A leucine on a helix of DicC, a DNA-binding transcriptional regulator from Enterobacterales, offers a hydrophobic foothold among charged neighbours. DicC is the target here, and the binder is an antibody Fv with a heavy and a light chain. All structures and binding effects described below are computed predictions, and none is measured.

Target sequence: MHKTDVLEFFKGTSKTAIALGVSHSAVCQWGHIIPEKQALKAEKITEGKLKYDPSDYQKPTAPAA

Starting antibody: VH: QVQLVQSGAEVKKPGASVKVSCKASGYPITEHFVHWVRQAPGQGLEWMGWISARLDLTNYAQKVQGRVTMTADTSTSTAYMDLRSLRSDDTAVYYCARLKTLTGDGVWGQGTTVTVSS VL: DIVMTQTPLSLSVTPGQPASISCKSSQSLNPKNGKDRLYWYLQKPGQPPQLLIYEASNRASGVPDRFSGSGSGTDFTLKISRVEAEDVGIYYCMQQPGISSTFGQGTKVEIK

Numbering runs sequentially along each chain, without an antibody numbering scheme. The leucine is target L40, and in the starting model heavy F33, W50 and L57 lie against it. Heavy R54 forms a salt bridge with target E36, while the light chain's binding loops (CDRs) reach target D5, E43, K51, D53 and S55. Each variant makes one substitution in the parent sequence, meaning the best design so far, and is compared with it.

Problem: What follows from heavy W50I, which trades a tryptophan in CDR-H2 for a smaller, branched side chain?

Solution: Predicted binding is reduced. Heavy W50 rests against target L40, whereas the isoleucine variant cannot be placed on the target with confidence. The broad ring may provide cover that isoleucine cannot, although there are no reliable new contacts to confirm this. The parent sequence keeps its tryptophan.

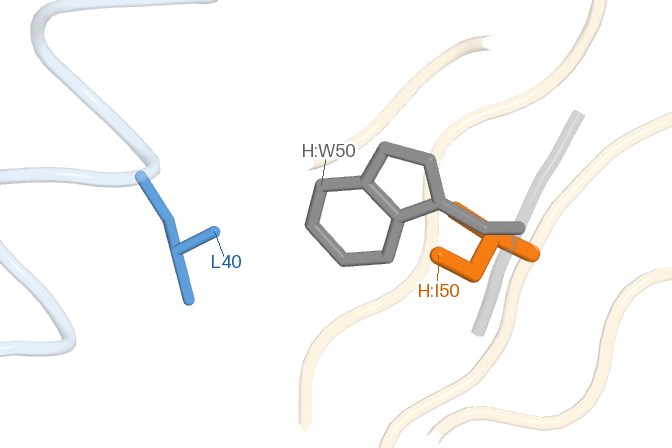
Heavy W50I beside target L40, with the old side chain in gray, the new one in orange and the target in blue. Here and below, any dashes link polar atoms that lie close in one sampled model; the text goes by what most predictions agree on, which may be fewer bonds.

Problem: How does light I99Y, an aromatic substitution in CDR-L3, fare?

Solution: It leaves predicted binding essentially unchanged and is not kept. Light I99 makes a backbone hydrogen bond with target E43, while the tyrosine leans on target L40 and K44 in a shifted pose. Heavy T103 gains contact with target Q58 and light P31 with target K51, but heavy L102 loses target P54. These gains and losses seem to cancel.

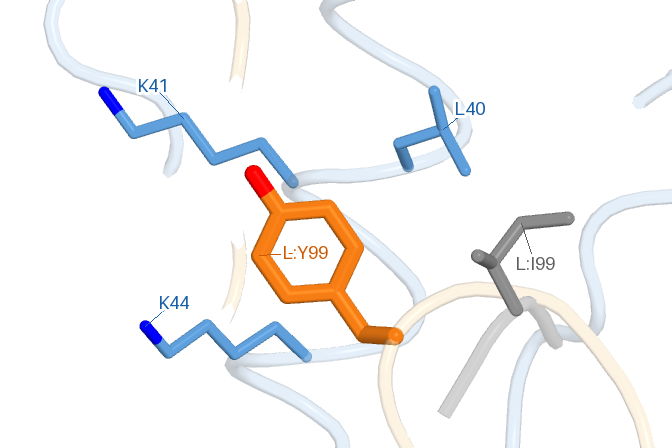
Light I99Y with target L40, K41 and K44, the old binder superimposed on the new pose.

Problem: What does a positive charge at the same position, light I99R, do?

Solution: This reduces predicted binding, so isoleucine stays. In place of a complex with a backbone hydrogen bond to target E43, there is no dependable arrangement to inspect. Repulsion from nearby target K44 is one possible cause, but it remains a guess.

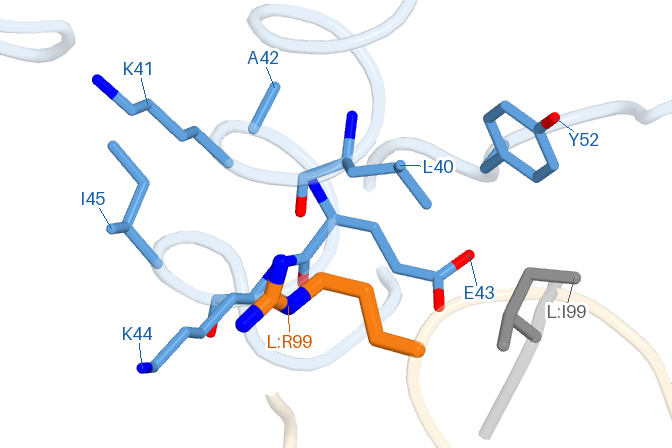
Light I99R laid onto the earlier design's pose, near target L40, E43, K44 and Y52.

Problem: Heavy R54E reverses a charge in CDR-H2. What is the effect?

Solution: Predicted binding is about the same. The arginine pairs with target E36, and the glutamate finds an oppositely charged partner of its own in target K59. One salt bridge apparently stands in for the other. The parent sequence retains arginine.

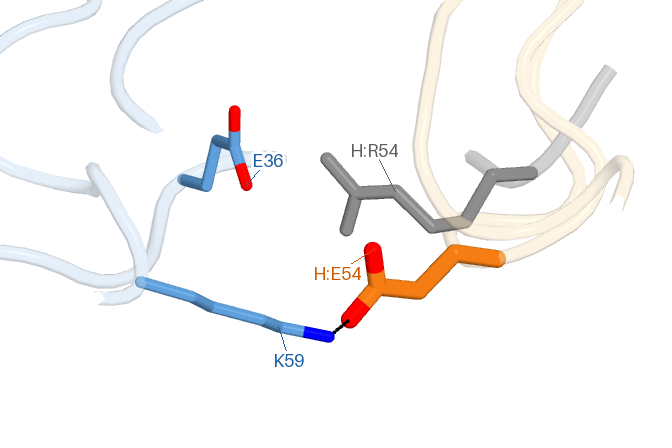
Heavy R54E with target E36 and K59.

Problem: What happens when light P97Y replaces a CDR-L3 proline with tyrosine?

Solution: Predicted binding is greatly improved, and this variant becomes the parent sequence. The proline already sits against target K51. Tyrosine keeps that contact and adds a backbone hydrogen bond with the same residue. Proline restricts the main chain and has no amide hydrogen, so replacing it may let the loop form this bond, while an aromatic ring suits the long hydrocarbon stem of lysine.

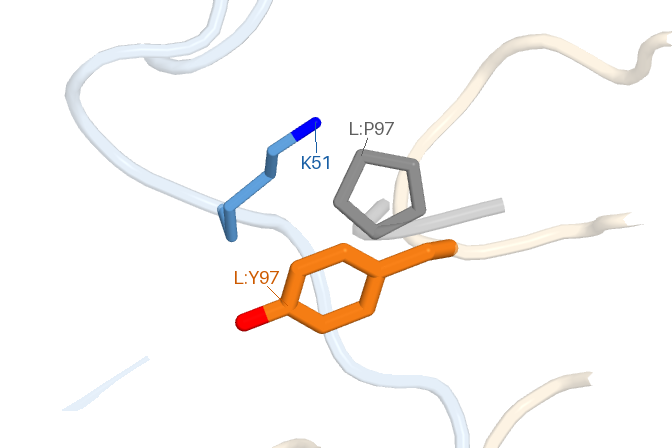
Light P97Y next to target K51.

Problem: How does a second tyrosine next door, light G98Y, compare?

Solution: Predicted binding is sharply reduced, and the substitution is dropped. The glycine only grazes target E43, K51 and Y52. Tyrosine presses against target E43, G48 and K51, and light R37 gains contact with target P54. The added contacts do not account for the loss. A bulky ring may crowd this spot or strain the loop.

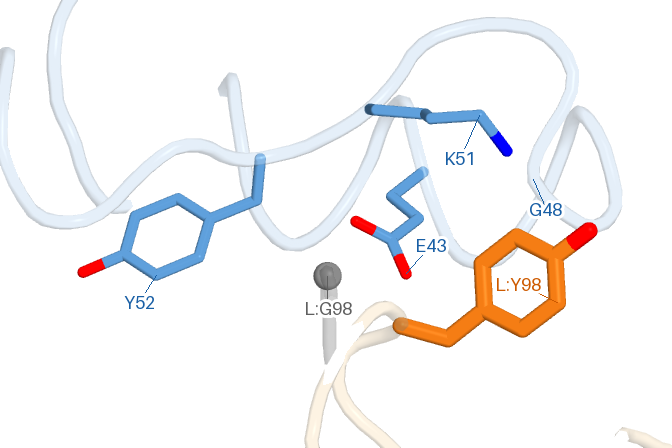
Light G98Y among target E43, G48, K51 and Y52.

Problem: What comes of light P31F, which puts phenylalanine in place of a CDR-L1 proline?

Solution: The result is improved predicted binding, and light F31 joins Y97 in the parent sequence. Proline hardly reaches target D53, whereas phenylalanine lies along target K51, Y52 and D53. The larger ring probably helps by covering a stretch of target loop that proline leaves open.

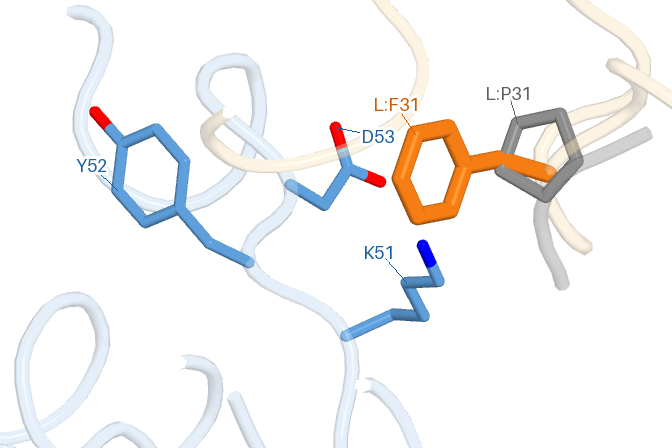
Light P31F alongside target K51, Y52 and D53.

Problem: What does introducing a proline into CDR-H3, heavy T101P, change?

Solution: Predicted binding is effectively unchanged, so threonine remains. Heavy T101 has no consistent partner on the target. Proline meets target P54 and Q58, but light N33 loses its hydrogen bond to target S55. The new packing may be too modest to matter, or may be offset by that loss.

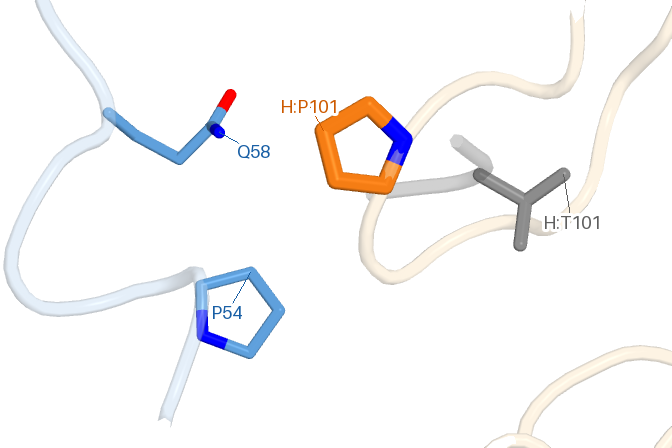
Heavy T101P with target P54 and Q58.

Problem: Back in CDR-L3, how does light G98S perform?

Solution: Serine improves predicted binding and is carried forward. Glycine skims target E43, K51 and Y52, and serine skims only the first two. Elsewhere, heavy D56 gains a backbone hydrogen bond with target K37, and the bond between light N33 and target S55 disappears. These contacts offer no clear explanation. Serine may steady the loop, being less flexible than glycine yet much smaller than tyrosine.

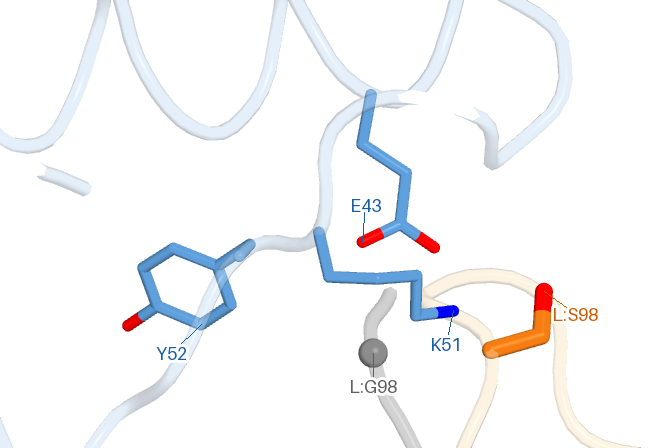
Light G98S near target E43, K51 and Y52.

Problem: Heavy F33Y adds a hydroxyl to a ring in CDR-H1. How does the design respond?

Solution: Its predicted binding is reduced, and phenylalanine is retained. Heavy F33 sits against target L40, while tyrosine makes only glancing contact with target E36, L40 and Y52. A hydroxyl is costly to bury without a hydrogen-bond partner, which could be why the ring no longer settles on the leucine.

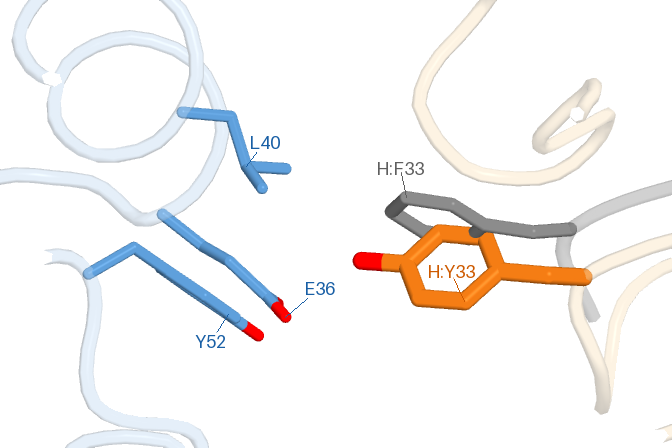
Heavy F33Y with target E36, L40 and Y52.

Problem: What is the outcome of heavy L55F, a larger hydrophobic residue in CDR-H2?

Solution: There is no appreciable change in predicted binding. Leucine contacts target E36 and K37 and makes a backbone hydrogen bond with the latter. Phenylalanine preserves all of this and also reaches target L40, but heavy D56 loses its bond with target K37. Either nonpolar side chain seems adequate, and the parent sequence keeps leucine.

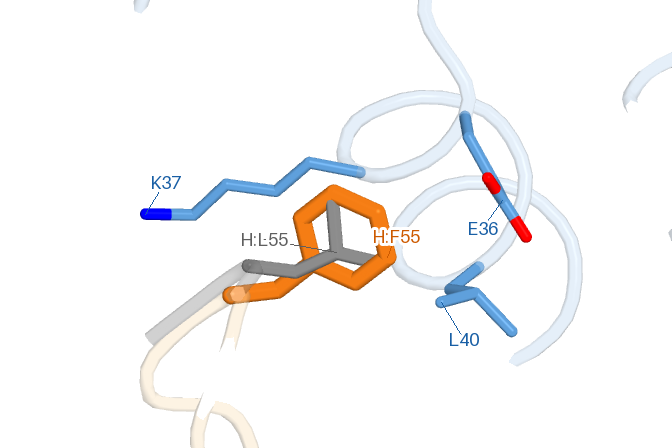
Heavy L55F beside target E36, K37 and L40.

Problem: How does light N33Y, which brings another ring into CDR-L1, turn out?

Solution: Predicted binding stays unchanged, and the variant is set aside. Light N33 hydrogen-bonds to target D53 and S55 in the starting model, but has no stable contact in the current parent sequence. Tyrosine finds none either, so the ring appears to add nothing to the interface.

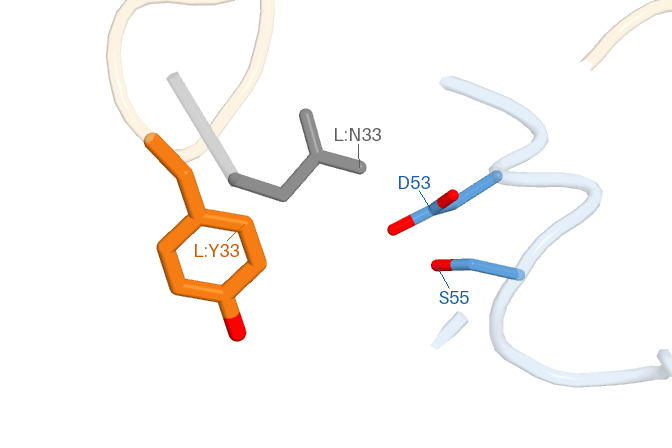
Light N33Y with target D53 and S55.

Problem: What results from removing a positive charge in CDR-L1 with light K32N?

Solution: The variant shows unchanged predicted binding and is not adopted. The starting salt bridge between light K32 and target D5 is already absent from the parent sequence's model. Neither lysine nor asparagine holds a lasting target contact, so there is presumably little to lose.

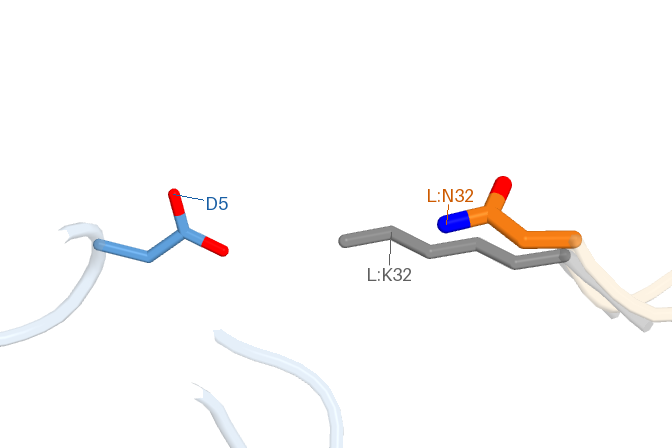
Light K32N and target D5.

Problem: Light R37F exchanges another positive residue of CDR-L1 for an aromatic one. What happens?

Solution: Predicted binding is greatly reduced, so arginine stays. In the parent sequence, light R37 forms a salt bridge with target D53. Phenylalanine cannot pair with a carboxylate, and the antibody takes a different pose, with the ring against target K49. This suggests that the salt bridge helps set the antibody's orientation.

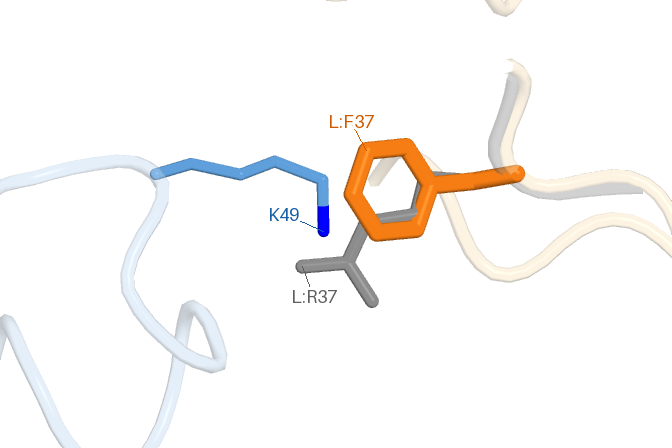
Light R37F with target K49, the old binder superimposed on the new pose.

Problem: What is the effect of a large ring in CDR-H2, introduced by heavy N59W?

Solution: It strongly reduces predicted binding and is discarded. Asparagine just brushes target K44. Tryptophan makes fuller contact there, while heavy D56 loses its backbone hydrogen bond with target K37. That bond also disappears with heavy L55F at no evident cost, so its loss is an incomplete explanation. Tryptophan may simply be too bulky here.

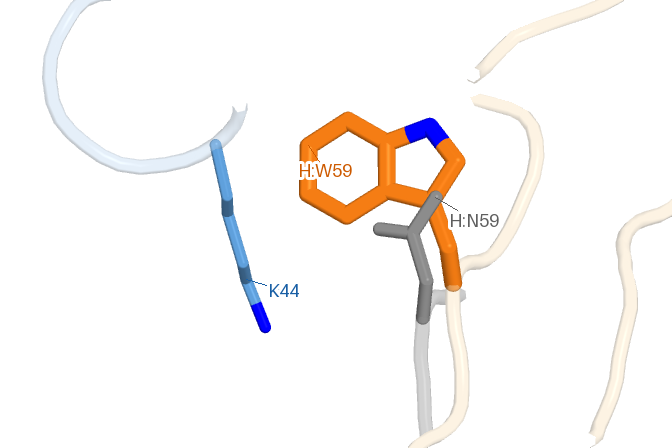
Heavy N59W next to target K44.

Problem: How does light N33S, a smaller polar residue in CDR-L1, compare with the parent sequence?

Solution: Predicted binding is much the same, and asparagine is kept. Light N33 has no persistent target contact, serine only just reaches target D53, and heavy D56 again loses its bond with target K37. With asparagine, tyrosine and serine performing alike, this position seems to contribute little in this background.

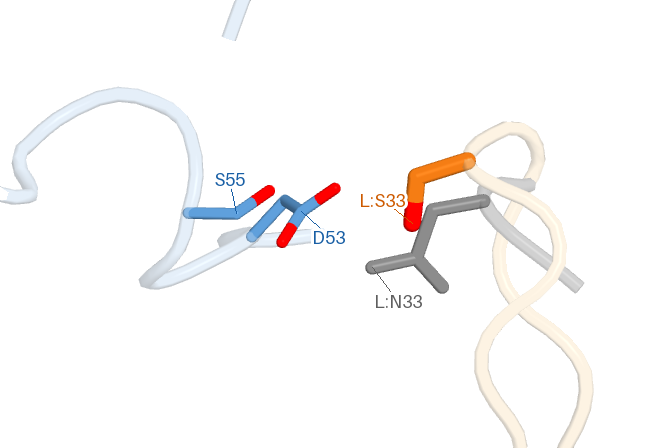
Light N33S near target D53 and S55.

Problem: What follows when heavy L55E places a negative charge in CDR-H2?

Solution: A large reduction in predicted binding follows, and leucine remains. Glutamate keeps the packing and backbone hydrogen bond with target K37, but where leucine rests on target E36, it brings two negative charges together. Heavy D56 also loses its bond with target K37, and heavy L102 its contact with target P54. Since uncharged phenylalanine is tolerated here, repulsion is the likely cause.

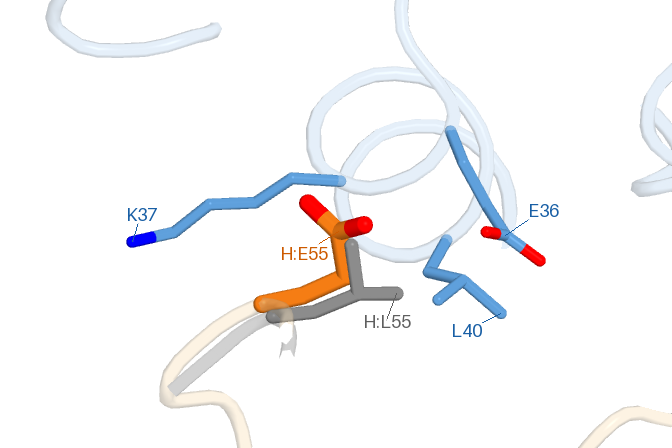
Heavy L55E with target E36, K37 and L40.

The best design overall carries light P31F, P97Y and G98S, with the heavy chain unaltered. Its predicted binding is greatly improved over the start, and its interface is modelled with moderate confidence.

Final antibody: VH: QVQLVQSGAEVKKPGASVKVSCKASGYPITEHFVHWVRQAPGQGLEWMGWISARLDLTNYAQKVQGRVTMTADTSTSTAYMDLRSLRSDDTAVYYCARLKTLTGDGVWGQGTTVTVSS VL: DIVMTQTPLSLSVTPGQPASISCKSSQSLNFKNGKDRLYWYLQKPGQPPQLLIYEASNRASGVPDRFSGSGSGTDFTLKISRVEAEDVGIYYCMQQYSISSTFGQGTKVEIK

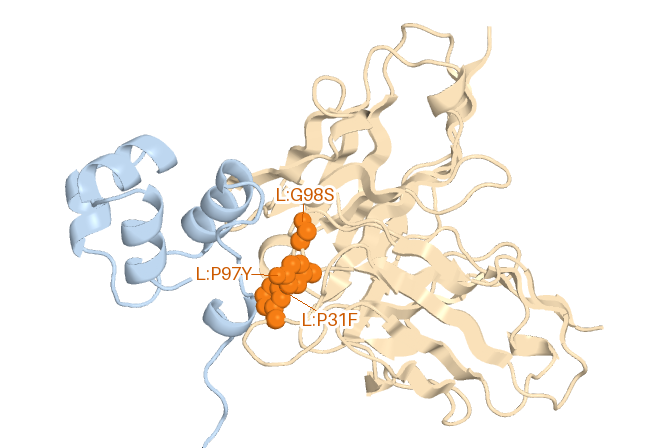
The whole final complex, with the target in pale blue, the binder in pale orange and the side chains that differ from the start as orange spheres.

On the target helix, the predictions favor hydrophobic cover for L40, supplied by heavy F33, W50 and L57. Phenylalanine is preferred to tyrosine at heavy 33, and tryptophan to isoleucine at heavy 50. Heavy 55 suits a nonpolar residue, leucine or phenylalanine, against target E36 and K37, while heavy 54 can find a salt bridge with either charge. Light I99 meets target E43 and K44, and tyrosine there does about as well.

Along the target stretch from K51 to D53, the predictions favor aromatic residues over proline at light 31 and 97, a small serine at light 98, and arginine at light 37 to pair with target D53. Heavy L102 covers target P54, S55 and Q58 just beyond. Light 32 and 33 tolerate the substitutions tried.

The changes to avoid are a negative charge at heavy 55, arginine at light 99, loss of the light R37 salt bridge, and large rings at light 98 or heavy 59, where extra contact comes with much weaker predicted binding.